Side-chain swaps in a minibinder against a YchJ-like domain

A helical leucine, ringed by aromatic side chains from the binder, lies at the centre of the site examined here. It belongs to the target, a YchJ-like middle NTF2-like domain-containing protein from a Gammaproteobacteria bacterium. All structures and effects described come from a predictive model, not from measurement, and real binding may differ.

Target sequence: MKKQSPCPCNSGDLYASCCEPVLNGKLPRTAEQLMRSRYTAFTQNNEAYLLLSWHRSTRPKALNLADEKKIKWVDLKVLGHDPGETSAIVEFIARYKINGKAGKIHERSRFIKEGDRWFYVDGDQY

Starting binder (87 residues): MKIRKYYTITIYKEEPGKDYYEKTTYYVDSEEEAEKIYREYGLDPEEVKKELRENESPKGARYAFLYNKNGDSVFIHIEEDEEELDQ

The predicted pose of the binder on its target:
């Protein structure tokens, strides 16, 4: 991805000043920033980052992103969030296409902060 | 067409109290090369390999989350990759 490209997470910022630093080691300051970085990681098939940022209590043994290579992610819309010091919820809709057919994920995702690190826990899908 | 198989290793290391990870990616052809990398992070290669076996996907990607002797948290992700040779 070119450094001057818009960030895949649709924040309105450039990739180089939005998700790229976070994917390369900068800690997210909020659960929303973590969620956006995880969305961008999905668009890049970045399994390592997704597992790293997943809370151990719910972390899968594998994601098998290769089976999801057919997914074309279209956009991300953050609907709202319940911020907190050590726990947070972020609600979003992520739209995608598989073989030209549109789909979406609507999720209220739970996040917790341990030390300086935000982790994704799980979510309710609608 | 000829295919070369190798391993891609992604490591995130975080020191207690720091507000960033140190991320490094390695491309290695053998387990011996991977073990040298693990030792450079202050880890026992046998403990790393045990943890990787416990977190292996059906497609062979593996990960491990360990602490080294300095108390750093070290996350290791390894997967098989391939490249097409120029022939």
């Amino acid at each position: 991805m070119k450094k001057q490209s818009p960030c895949p997470c649709n924040s309105g910022d450039l990739y180089a000043s939005c998700c790229e630093p976070v994917l390369n080691g900068k800690l997210p300051r909020t659960a929303e920033q973590l969620m956006r970085s995880r969305y961008t990681a999905f668009t890049q098939n970045n399994e390592a980052y997704l597992l790293l940022s997943w809370h151990r209590s719910t972390r899968p043994k594998a994601l098998n992103l290769a089976d999801e290579k057919k997914i074309k992610w279209v956009d991300l819309k953050v609907l709202g969030h319940d911020p907190g010091e050590t726990s947070a919820i972020v609600e979003f809709i992520a739209r995608y296409k598989i073989n030209g057919k549109a789909g979406k994920i609507h999720e209220r995702s739970r996040f917790i902060k341990e030390g300086d690190r935000w982790f994704y826990v799980d979510g309710d899908q609608y | 067409m000829k295919i070369r198989k190798y391993y891609t290793i992604t490591i995130y290391k975080e020191e207690p109290g720091k507000d960033y990870y140190e991320k490094t990616t390695y491309y290695v052809d053998s387990e011996e090369e991977a073990e040298k990398i693990y030792r450079e992070y202050g880890l026992d290669p046998e403990e790393v390999k045990k943890e990787l076996r416990e977190n292996e996907s059906p497609k062979g990607a593996r990960y491990a989350f360990l602490y080294n002797k300095n108390g750093d948290s070290v996350f290791i992700h390894i997967e098989e990759d391939e490249e097409e040779l120029d022939q």

The binder's strands lie against target A48, L51 and the central leucine, L52, with polar contacts around the rim. Each round alters the working design, meaning the best so far, and is compared with it. All swaps are in the binder.

Round 1. Y63F alters a third-strand tyrosine that rests against target L51, R59 and K61 and hydrogen-bonds to the backbone of P60. The predicted effect on binding is a large reduction. Phenylalanine keeps the packing but has no hydroxyl for the bond, and binder Y12 also loses its bond to the target L23 backbone. The hydroxyl may help set the ring's position against the target loop. The starting design stays.

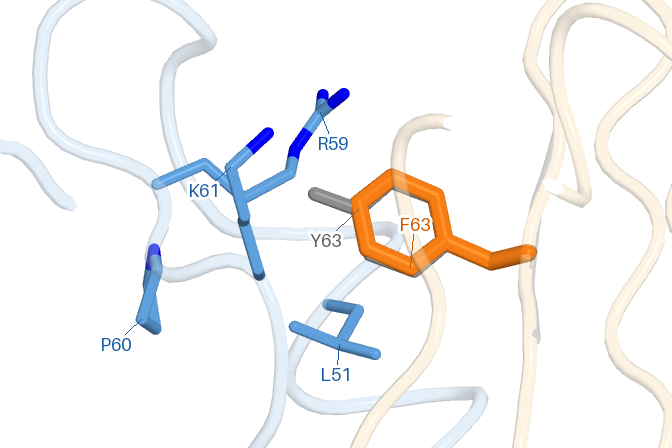
Y63F beside target L51, R59, P60 and K61, with the old side chain in gray, the new one in orange and target residues in blue. Here and below, any dashes link polar atoms that lie close in one sampled model; the description keeps to bonds found in a majority of the models.

Round 2. F75M replaces a fourth-strand ring that covers target A48, L51 and L52. This variant is modelled to bind worse and is dropped. Methionine reaches A48 and L52 but not L51, suggesting that a flexible chain fills this nonpolar patch less well than a broad ring.

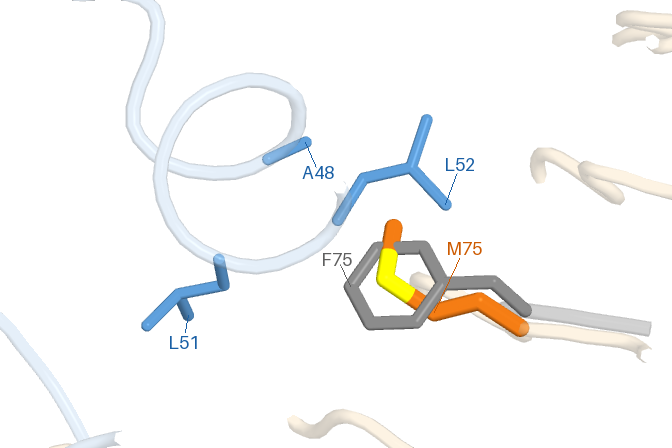
F75M with target A48, L51 and L52.

Round 3. S73T changes a fourth-strand serine that has no lasting contact with the target. With this swap in place, predicted affinity rises. Threonine makes no steady contact either, so the interface does not explain the gain, although its branched side chain suits strands and may steady the binder's sheet. S73T enters the working design.

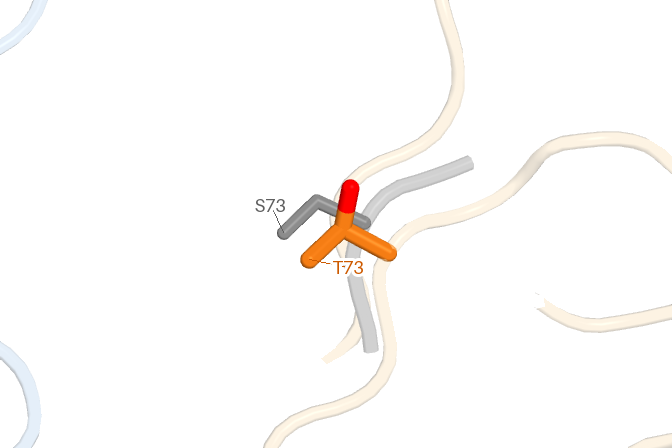
S73T, with no target residue near enough to draw.

Round 4. H77Y enlarges a fourth-strand residue lying against target E47 and A48. The swap likely makes a looser binder and is not kept. Tyrosine adds a hydrogen bond to E47 and reaches L51, but contacts of binder T10 with A48, Y12 with L23 and Y21 with R117 disappear while others form. The larger ring may shift the seating of the whole sheet.

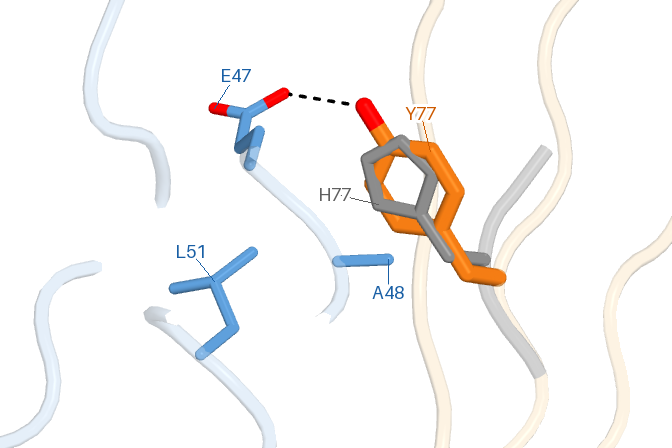
H77Y with target E47, A48 and L51.

Round 5. E14Q and K23R are made together. First-strand E14 forms a salt bridge with target R117, and second-strand K23 touches and hydrogen-bonds to target N24. The pair is expected to weaken the complex greatly. Q14 only grazes L27 and R117, while R23 stays against N24 without the hydrogen bond. Either swap could be responsible, and neither is kept.

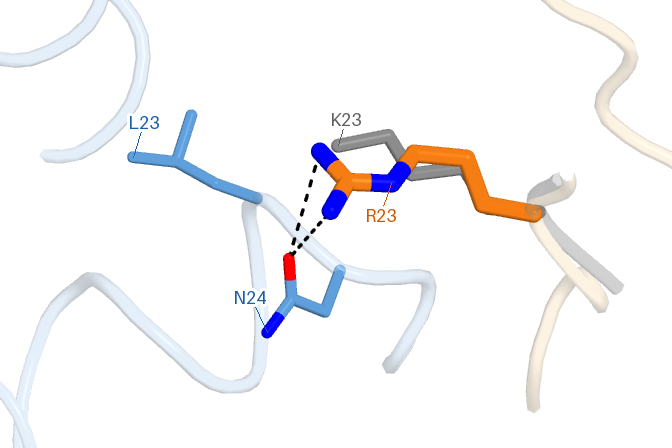
K23R with target L23 and N24.

Round 6. D19V and N55D alter two loop residues, the first just brushing target L27 and D116, the second target K61. The variant is likely to bind far less avidly than the working design and is discarded. The model cannot place it reliably, so there are no new contacts to interpret. Aspartate and asparagine often shape turns, and a disturbed loop is one possible cause.

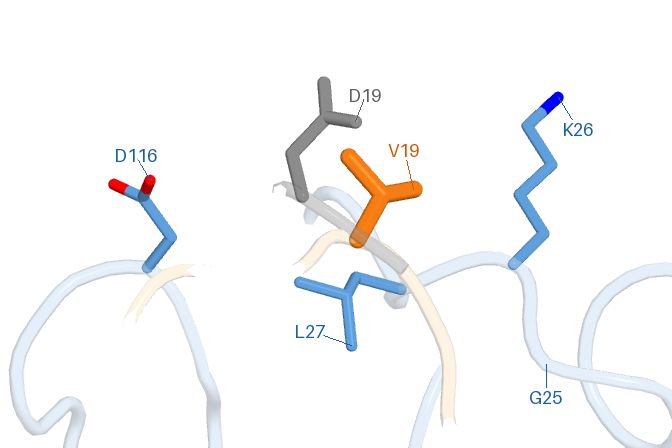
D19V with target G25, K26, L27 and D116.

Round 7. S57N changes a loop serine in faint contact with target A62 and N64. It does essentially nothing to predicted binding. Asparagine lies against A62 and hydrogen-bonds to E47 and the L63 backbone, but such exposed bonds may only replace those made with water. The working design keeps S57.

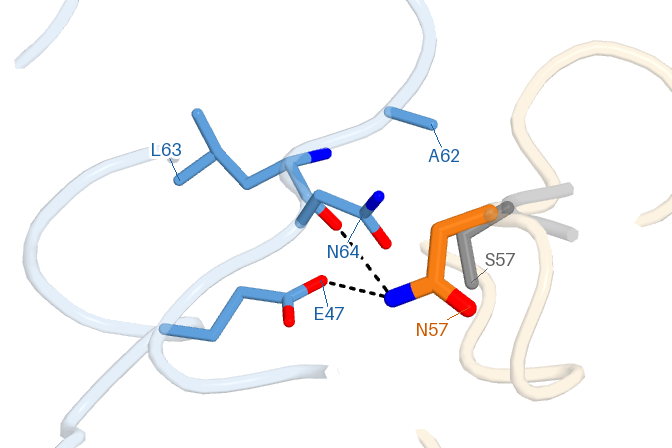
S57N with target E47, A62, L63 and N64.

Round 8. E14R reverses the charge of the residue salt-bridged to target R117, and A61S adds a hydroxyl to a third-strand alanine that scarcely reaches target E47. The double variant is modelled to bind better. R14 lies against R117 despite their like charges, and S61 hydrogen-bonds to E47. Binder Y12 also gains contact with G25, and D19 a backbone bond with L27. The serine's bond is a plausible source of the gain, though this round cannot separate the swaps. Both are carried forward.

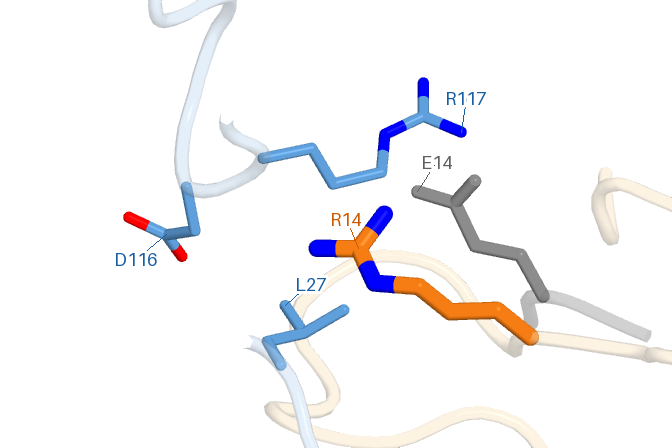
E14R with target L27, D116 and R117.

Round 9. K23D puts a short acid in place of the lysine resting against target N24. Predicted affinity falls sharply, and the swap is rejected. Aspartate hardly reaches N24, and neighbouring binder Y12 loses its bond to the L23 backbone and its contact with G25. Lysine's reach probably supports this edge of the interface, although length alone is no guarantee, given the arginine variant of round 5.

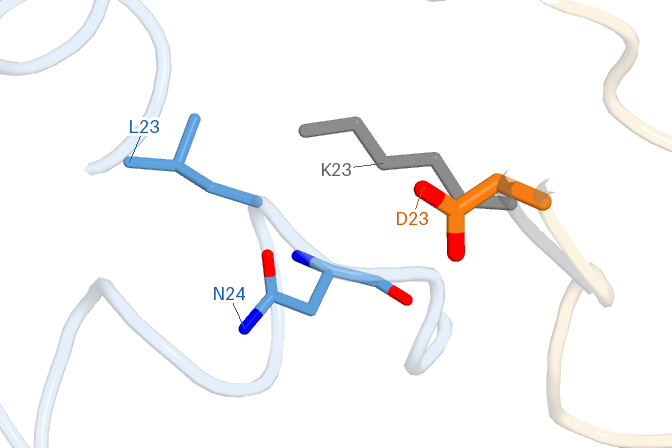
K23D with target L23 and N24.

Round 10. R14E restores the original glutamate where arginine lies against target R117, leaving S61 in place. This likely makes the binder neither tighter nor looser. The salt bridge returns, while the Y12 contact with G25 and the bonds from D19 to L27 and Y21 to R117 are lost. Since either charge serves about equally, A61S probably accounts for most of the gain in round 8. The working design retains R14.

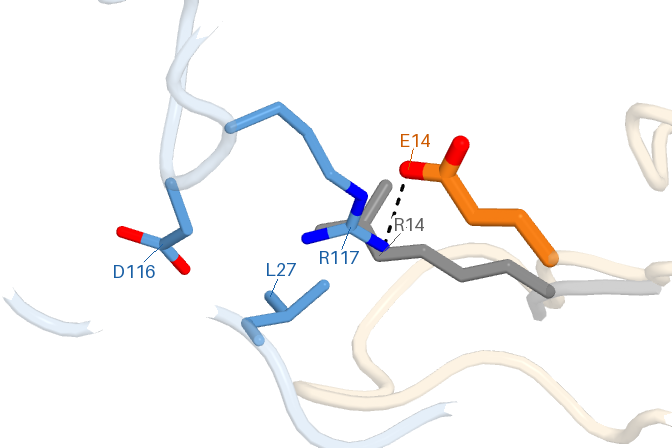
R14E with target L27, D116 and R117.

Round 11. F75M and H77G change two fourth-strand neighbours. F75 covers target A48, L51 and L52, while H77 touches A48 and now hydrogen-bonds to E47. Together the swaps are expected to weaken the complex severely, and they are dropped. No dependable binding arrangement emerges. F75M was already unfavorable alone, and glycine probably compounds the loss by removing a second ring and loosening the strand.

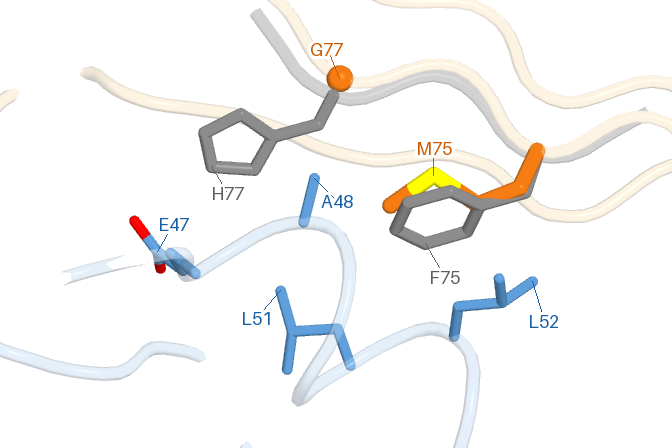
F75M and H77G with target E47, A48, L51 and L52.

Round 12. K59Y replaces a loop lysine that touches target D67 and forms a salt bridge with it. The variant is likely to bind about as well as the working design. Tyrosine instead lies against N64 and A66 and hydrogen-bonds to N64, apparently trading one peripheral contact for another of similar worth. K59 stays.

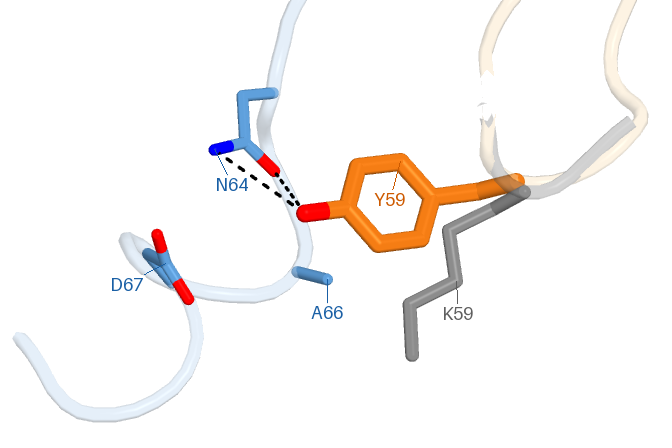
K59Y with target N64, A66 and D67.

Round 13. Y21K and E54I are combined. Y21, in a loop, nestles against target G25, L27, L52 and R117, with a backbone bond to G25 and a hydrogen bond to R117. E54, in the second helix, only skims target K61. Predicted binding is greatly reduced, and the pair is discarded. The binder docks differently, with K21 near the like-charged target R110 and I54 making a backbone bond with target E85. Loss of the well-embedded tyrosine is the likelier cause, but it is not tested alone.

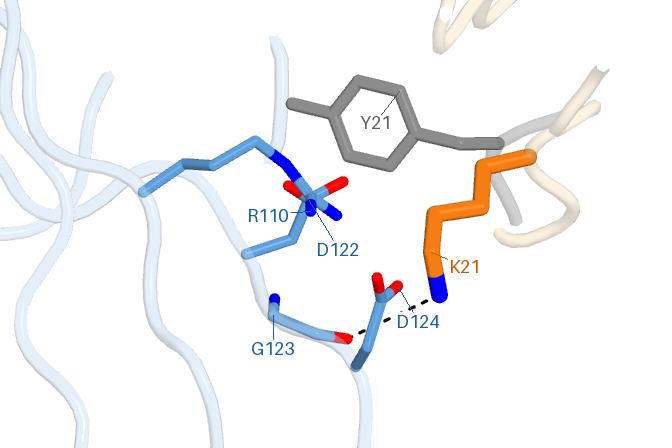
Y21K with target R110, D122, G123 and D124, the old binder being laid onto the new pose.

Round 14. E56R reverses the charge of a loop residue at the fringe of target K61 and A62. The variant is modelled to bind about the same and is not adopted. Arginine remains just as marginal, and binder K59 no longer rests against D67. Position 56 is probably too exposed for its charge to matter much.

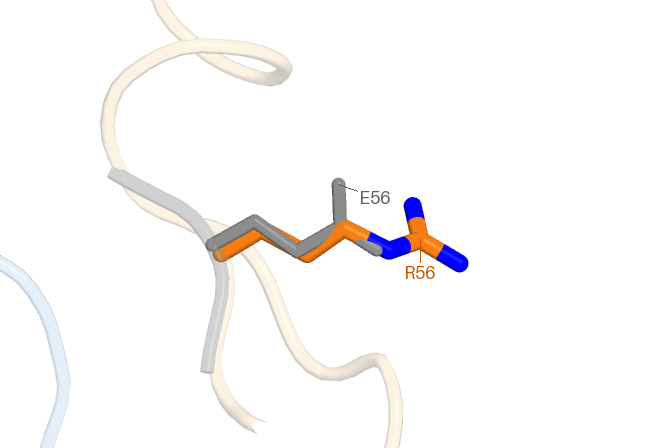
E56R, with no target residue close enough to show.

Round 15. D19N and Y63R are made together. Loop residue D19 shares a backbone hydrogen bond with target L27, and Y63 lies against target L51, R59 and K61 while bonding to the P60 backbone. With both swaps, predicted affinity drops steeply, and neither is kept. The model settles on no trustworthy pose. Arginine would remove the ring and bring positive charge beside R59 and K61, a plausible cause, but D19N may also contribute.

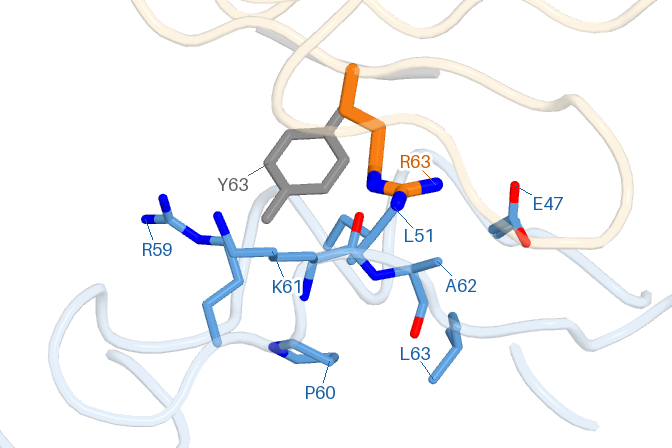
Y63R with target E47, L51, R59, P60, K61, A62 and L63, the variant being laid onto the earlier design's pose.

Round 16. E54W places a large ring at the helix position that skims target K61. It likely leaves the binder no tighter and no looser, and is not adopted. Tryptophan makes little contact itself. Binder N55 gains bonds to E47 and the L63 backbone, while the K59 salt bridge and the Y63 bond to P60 are lost. These changes may offset one another, so the P60 bond is not indispensable in every setting.

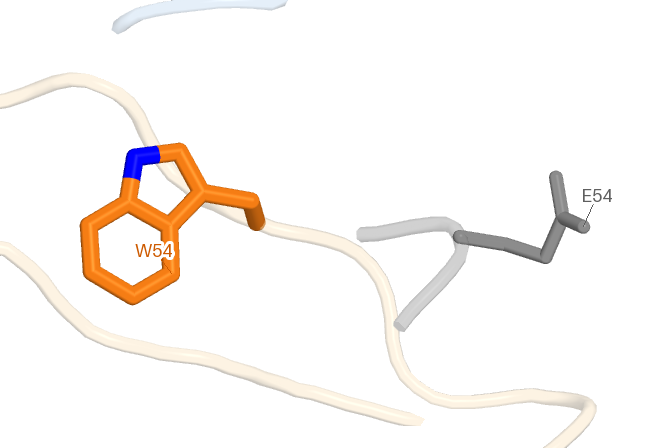
E54W, with the old binder laid onto the new pose and no target residue near enough to draw.

The best design overall is that of round 8, carrying E14R, A61S and S73T. It is predicted to bind far better than the starting design, and its interface is modelled with confidence.

Final binder: MKIRKYYTITIYKREPGKDYYEKTTYYVDSEEEAEKIYREYGLDPEEVKKELRENESPKGSRYAFLYNKNGDTVFIHIEEDEEELDQ

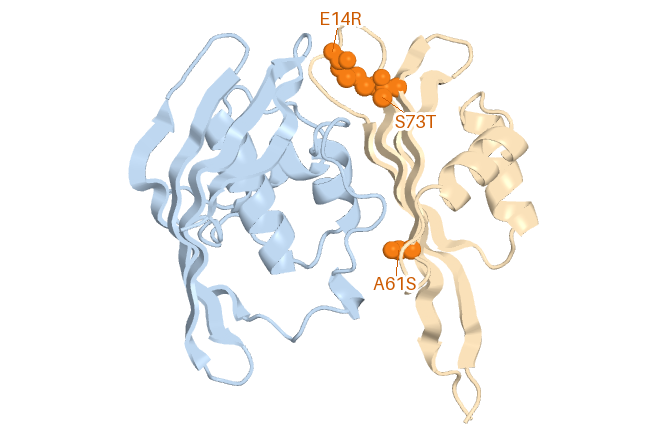
The final complex, with the target in pale blue, the binder in pale orange and side chains that differ from the start as orange spheres.

For this target, the predictions favor an aromatic cover over A48, L51 and L52. Binder position 75 does better with phenylalanine than methionine, and position 63 with tyrosine, whose hydroxyl can reach the target P60 backbone. Binder Y12 and Y21 join target L52 to the stretch from L23 to L27, and F65 lies against L52 and R59. Beside target E47, the predictions favor modest hydrogen-bonding side chains, serine at binder position 61 and histidine at 77. Lysine is preferred at 23, facing target N24, and threonine at 73, away from the target.

The rim appears more tolerant, accepting either charge at binder positions 14 and 56 and the single swaps tried at 54, 57 and 59, though extra contacts there bring no predicted gain. The predictions argue against removing the central rings, enlarging H77 to tyrosine or putting aspartate at 23. Changes to D19 also call for caution, although they are tested only alongside other swaps.